# Reading a nanobody interface on a PadR family regulator

The starting design was a nanobody set against a largely helical face of its target, a PadR family DNA-binding transcriptional regulator from Bacillales.

Target sequence: MIPISHEVYRMDRELMKGSIDILLLSEIITQDKYGFEIMESLKKKSADTYYMSEGTLYTALKRNELKGLVVSYWTKVKGSGRRKYYHITDAGCTQLIKQLAEWQKLNSIIRRCSALNEKSSC

Starting nanobody: DVQLVESGGGLVQPGGSLRLSCAASESSIADKLMAWYRQGPGEQRELVAVIITDDRLYYADSVKGRFTISRDNAKNMVYLLMSNLRPEDTAVYYCNRLFSEPWGQGTQVTVSS

Here is the predicted structure of the unmutated complex.
Amino acid sequence: MIPISHEVYRMDRELMKGSIDILLLSEIITQDKYGFEIMESLKKKSADTYYMSEGTLYTALKRNELKGLVVSYWTKVKGSGRRKYYHITDAGCTQLIKQLAEWQKLNSIIRRCSALNEKSSC
Amino acid sequence: DVQLVESGGGLVQPGGSLRLSCAASESSIADKLMAWYRQGPGEQRELVAVIITDDRLYYADSVKGRFTISRDNAKNMVYLLMSNLRPEDTAVYYCNRLFSEPWGQGTQVTVSS
């Protein structure tokens, strides 16, 4: 018997793949965050329908850092530890805005081509 | 339920200046990414400027160096200062949270000799 874990309400992972960088950059554009903070914020904002794994998160952070869209730095946390914070660069801000504009165009195309109550086809 | 009302448009000669205003009501805009868009006749609405933080701004290439976005959080206002206006800047200008709906009525800017 196949486990029914996908019956728990969650966003389709294949649909979310195309938006990983948008989600990541959106989380840090107004405030620098560390990795766990990004994951918790996405979970909260999605009303628990999306959880970005550590693997997905850090792979995307590394990719964006190599592209110059994000930089990281260490800071002291109260008590004993250090945390690695991520800061979106000016290039990252520009890329996020471009990606969001492209996403809106895609959304418009999908609506128009999927308007089952209108005379349209794709 | 933020309502946004644009104002300050008008007729101006090429090279002139205008300041557009965007009054927000119902909700604070202080922690929001606010944007100006424009739509010329027969064109799609295009992004013009974004204020991310007071020190972090984005401009479309077509308006860099001529337009300045700003906000006054105490008055819940966003502004667009347009300088060195050109005929191709003629459009209805809209203010909104970045990539959000719904849209207000906008304010018409016409640049003509």

Residues are numbered sequentially along each chain, without an antibody numbering scheme. All structures here were modelled, so every effect on binding is a prediction rather than a measurement.

The binder's CDR1 residue L33 rested on target I29. In CDR2, I52 lay against target I29 and C93, and V50 and Y58 against target I97. Binder R56 formed a salt bridge with target D90, packed against I88 and hydrogen-bonded to the backbone of I88 and T89. From CDR3, F99 reached target L100, A101 and Q104.

Each trial made one substitution in the template, meaning the best design up to that point, and was compared with it.

## CDR1 and CDR2, from target I29 to D90

The first trial, T53P in CDR2, was predicted to strengthen binding. Threonine had made no steady contact, whereas proline grazed target I29 and T30, although binder R56 lost its hydrogen bond to the target's T89 backbone. Proline restricts the backbone and may have steadied the loop in a useful shape. This design became the template.

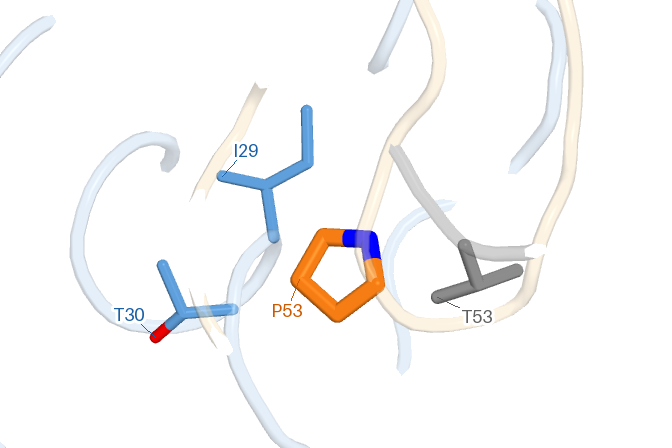
T53P beside target I29 and T30, with the old side chain in gray, the new one in orange and target residues in blue. Throughout, dashed lines are the polar contacts of just the one model drawn; the description keeps to bonds found in a majority of the models.

R56H, further along CDR2, was predicted to be severely damaging. Arginine had linked the target's I88 backbone and D90, but with histidine the binder had no reliable modelled placement. Histidine is shorter and mostly uncharged, so it probably could not reproduce that link.

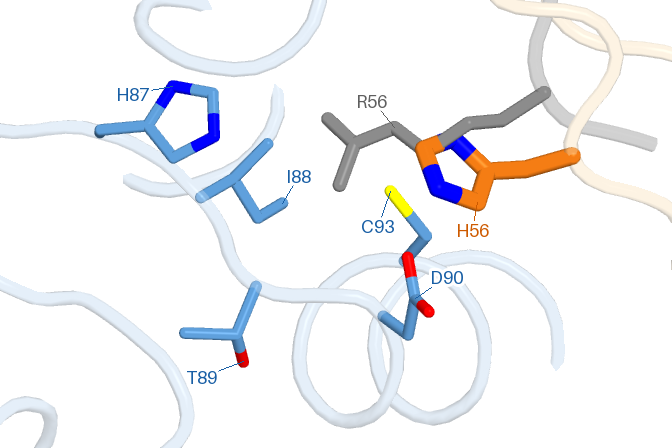
R56H with target H87, I88, T89, D90 and C93.

With L33I in CDR1, the modelled interface deteriorated. Isoleucine kept leucine's packing against target I29 and added T30, so the contacts alone did not explain the decline. Its branch closer to the backbone may have fitted less comfortably.

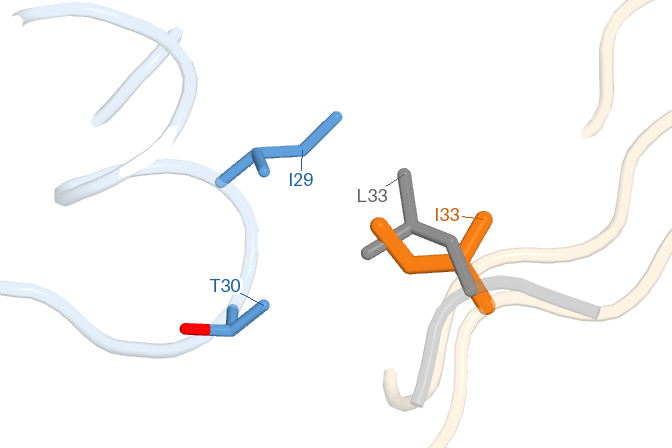
L33I with target I29 and T30.

R56Y made a far poorer predicted binder, and no trustworthy pose emerged. Tyrosine can donate a hydrogen bond, as arginine did to the target's I88 backbone, but has no positive charge to pair with D90.

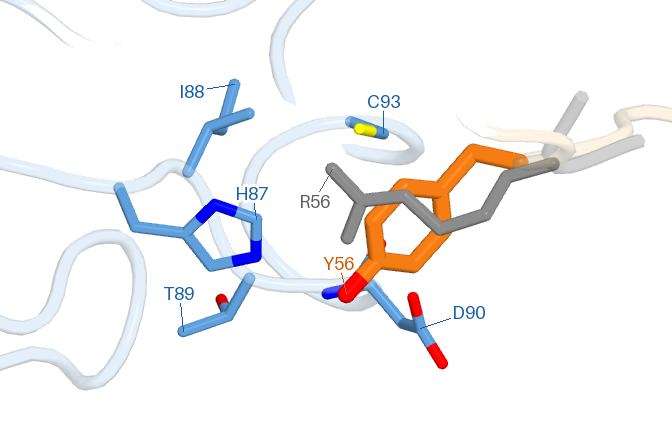
R56Y laid onto the earlier design's pose, with target H87, I88, T89, D90 and C93.

## Around target I97, T30 and D90

Y58M in CDR2 was predicted to be tolerated, with little change either way. In the template, tyrosine hydrogen-bonded to the target's D90 backbone and packed against C93, T94 and I97. Methionine retained only C93 and I97, suggesting that this nonpolar contact was what mattered most. The template kept tyrosine.

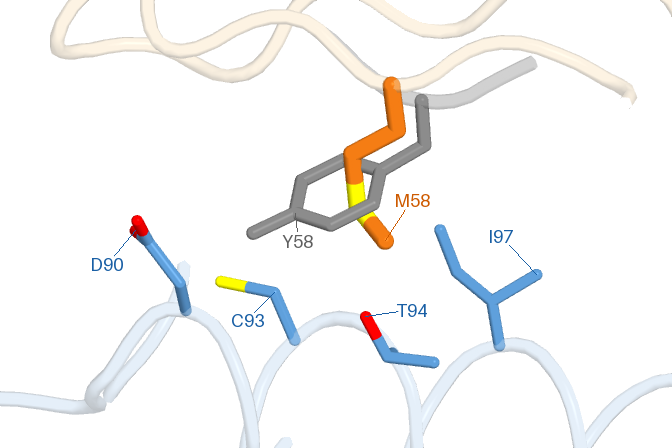
Y58M with target D90, C93, T94 and I97.

D31E in CDR1 left predicted binding about the same. Aspartate had no steady partner, and the longer glutamate only brushed target T30, while binder R56 gained packing against target I88. These additions apparently counted for little, and the substitution was not kept.

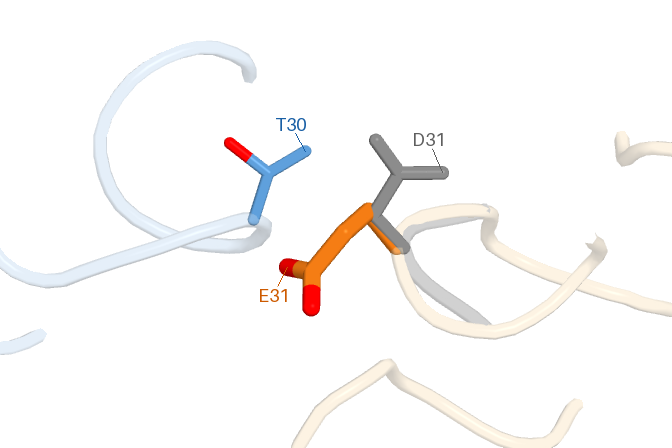
D31E beside target T30.

The R56K variant was predicted to bind far more weakly. Lysine preserved the charge, yet the model could not settle on a convincing pose. Arginine's broad guanidinium group can donate hydrogen bonds in several directions, which may be why it could engage target I88 and D90 together.

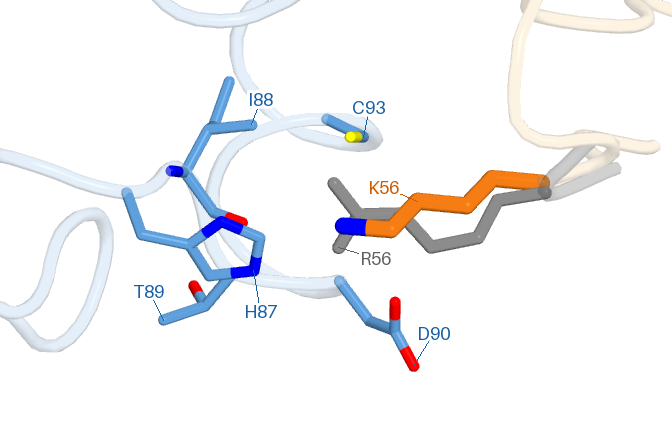
R56K with target H87, I88, T89, D90 and C93.

Y58F was predicted to be advantageous. Like methionine, phenylalanine gave up the hydrogen bond to the target's D90 backbone and the packing against T94, while holding on to C93 and I97. A rigid ring may suit this patch better than a flexible chain, and without the hydroxyl there was no polar group to strip of water. F58 joined P53 in the template.

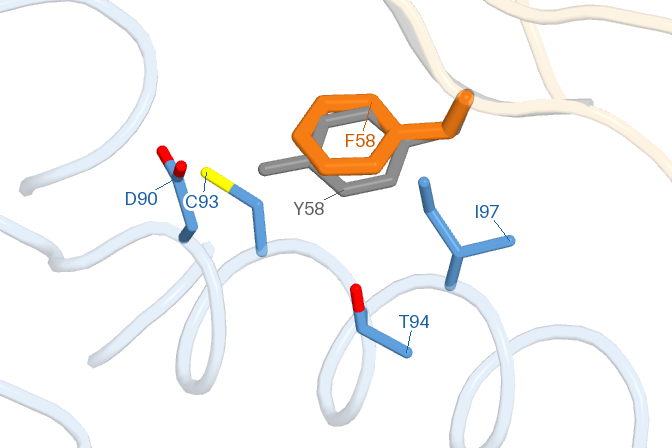
Y58F with target D90, C93, T94 and I97.

## CDR3 and the helix carrying target Q104

With F99P in CDR3, the modelled interface improved. Phenylalanine had leaned on target L100, A101 and Q104. Proline packed against target L100 and W103, and its backbone hydrogen-bonded to Q104. Binder Y37 and N96 also gained hydrogen bonds to target Q104, and binder L98 came against target L100. The compact ring probably let the loop and nearby framework settle closer to the helix. P99 was carried forward.

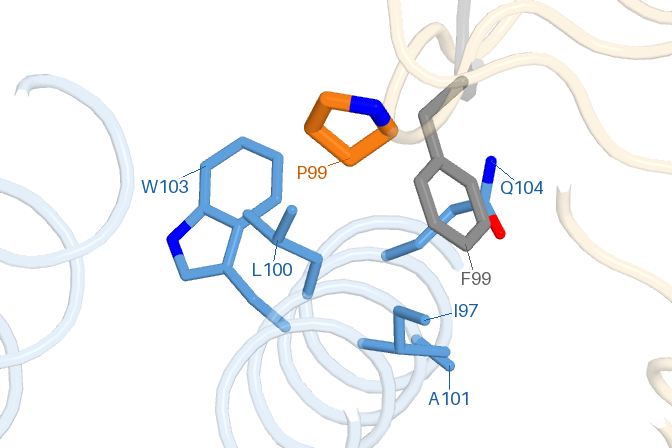
F99P with target I97, L100, A101, W103 and Q104.

## The CDR2 turn and its CDR1 neighbours

R56W was predicted to weaken binding sharply, leaving the binder without a dependable pose. Tryptophan's bulky, neutral ring was presumably a poor replacement for arginine's polar grip on the target's I88 backbone and D90.

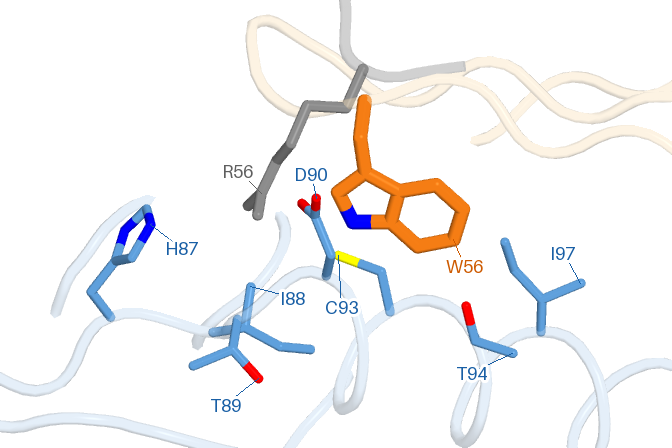
R56W laid onto the earlier design's pose, with target H87, I88, T89, D90, C93, T94 and I97.

K32A in CDR1 was predicted to be roughly neutral. Neither lysine nor alanine made a steady contact with the target, consistent with a side chain outside the interface. The template stayed as it was.

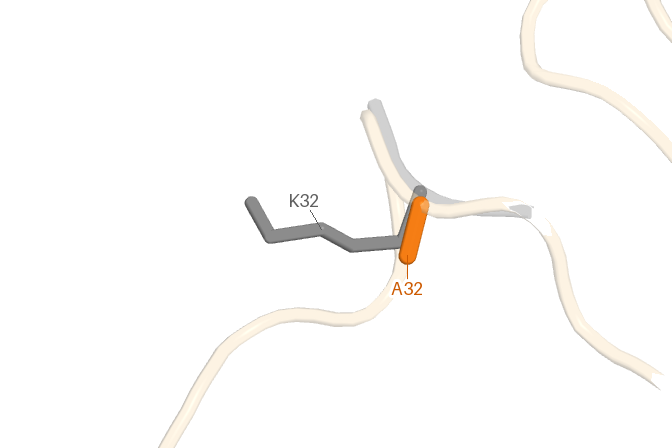
K32A, with no target residue close enough to be drawn.

D54E in CDR2 gave a much poorer predicted binder. Aspartate had lightly touched target H87, while glutamate found no steady partner. Binder L33 also lost its packing against target I29, though binder E101 gained a hydrogen bond to target N107. Since the charge was unchanged, the extra length may have disturbed the turn and the binder's seating.

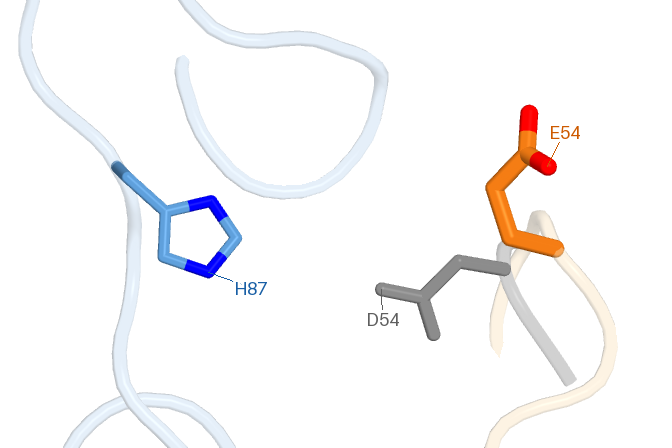
D54E beside target H87.

With P53Y, the modelled interface deteriorated greatly. Where proline had skimmed target I29 and T30, tyrosine packed against T30 and hydrogen-bonded to its backbone, and binder F58 picked up target T94. However, binder L33 again came away from target I29. The large ring may have propped the binder off that patch while giving up proline's hold on the loop.

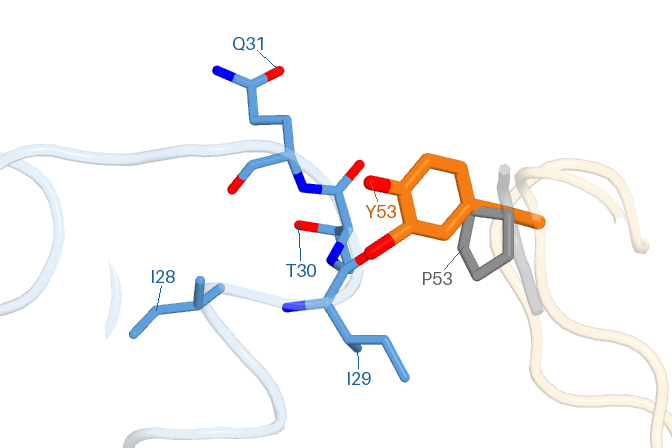
P53Y with target I28, I29, T30 and Q31.

R56K, tried now on a template carrying F58 and P99, was predicted to weaken binding, though less drastically than before. Lysine formed the salt bridge with target D90 but lacked arginine's hydrogen bond to the I88 backbone. Charge alone seemed to do only part of the job, and arginine stayed.

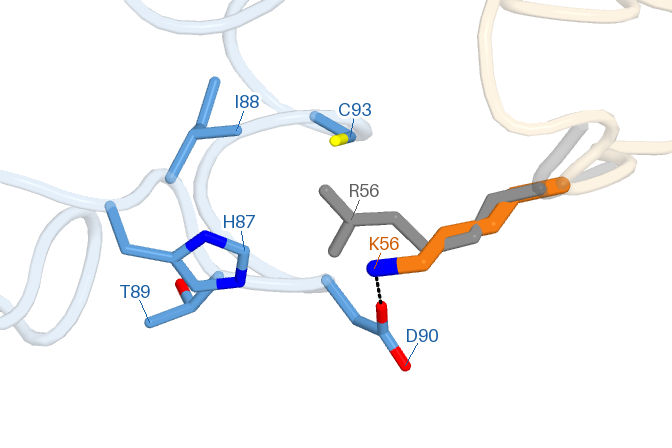
R56K in the later template, with target H87, I88, T89, D90 and C93.

The D54N variant was predicted to bind more weakly. Asparagine lost the light touch on target H87, even as binder F58 gained packing against target T94 and binder E101 formed a salt bridge with target R111. The contacts did not readily explain this. Taken with D54E, it suggested that both aspartate's charge and its short reach mattered.

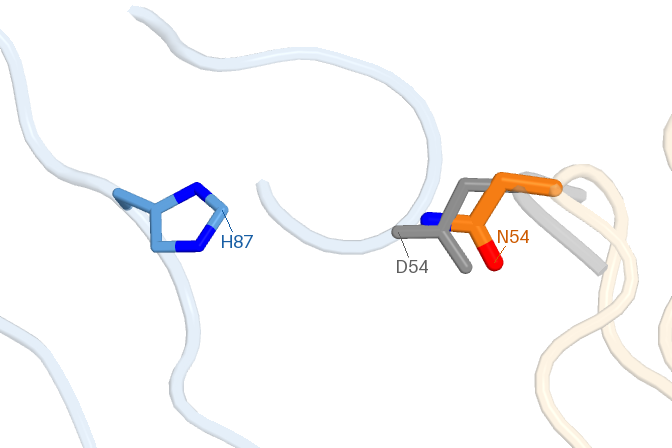
D54N beside target H87.

L33A was predicted to be highly damaging. Leucine's packing against target I29 vanished, and alanine made no steady contact. CDR3 loosened too: binder N96 lost its hydrogen bond to target Q104, L98 left target I97, and P99 left target W103. New packing between binder L47 and target I97 did not compensate. Leucine appeared to help seat the wider interface.

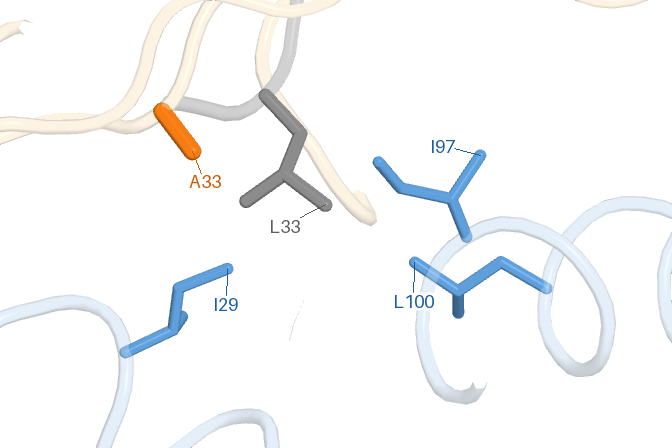
L33A with target I29, I97 and L100.

## What this target wants from a binder

The best design carried T53P, Y58F and F99P. It was a far better predicted binder than the start, with a confidently modelled interface.

Final nanobody: DVQLVESGGGLVQPGGSLRLSCAASESSIADKLMAWYRQGPGEQRELVAVIIPDDRLFYADSVKGRFTISRDNAKNMVYLLMSNLRPEDTAVYYCNRLPSEPWGQGTQVTVSS

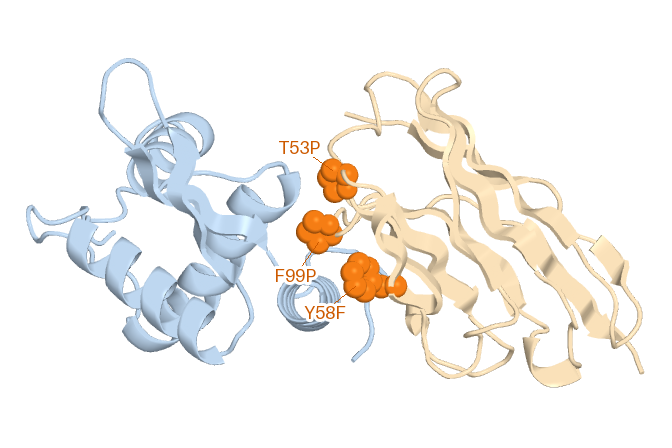
The whole final complex, with the target in pale blue, the binder in pale orange and side chains that differ from the start as orange spheres.

The predictions favor nonpolar cover for target I29, C93, I97 and L100. Binder L33 and I52 met I29, V50 and F58 met I97, F58 also covered C93, and L98 spanned I97 and L100. Leucine was preferred at binder position 33 over both isoleucine and alanine, and an aromatic ring without a hydroxyl did best at 58.

On the polar side, they favor arginine at binder position 56, engaging both target D90 and the I88 backbone, with aspartate nearby at 54. Proline suited binder positions 53 and 99. With P99 in place, target Q104 became a hub for hydrogen bonds from binder Y37, N96 and the backbone of P99 and S100. Binder positions 31 and 32 were indifferent to the substitutions tried.

The predictions argue against replacing binder R56, even with lysine, against lengthening or neutralizing D54, and against a bulky ring at 53. Added contacts were no guarantee of progress: every variant that lost the packing of binder position 33 against target I29 was predicted to bind far more weakly, whatever it gained elsewhere.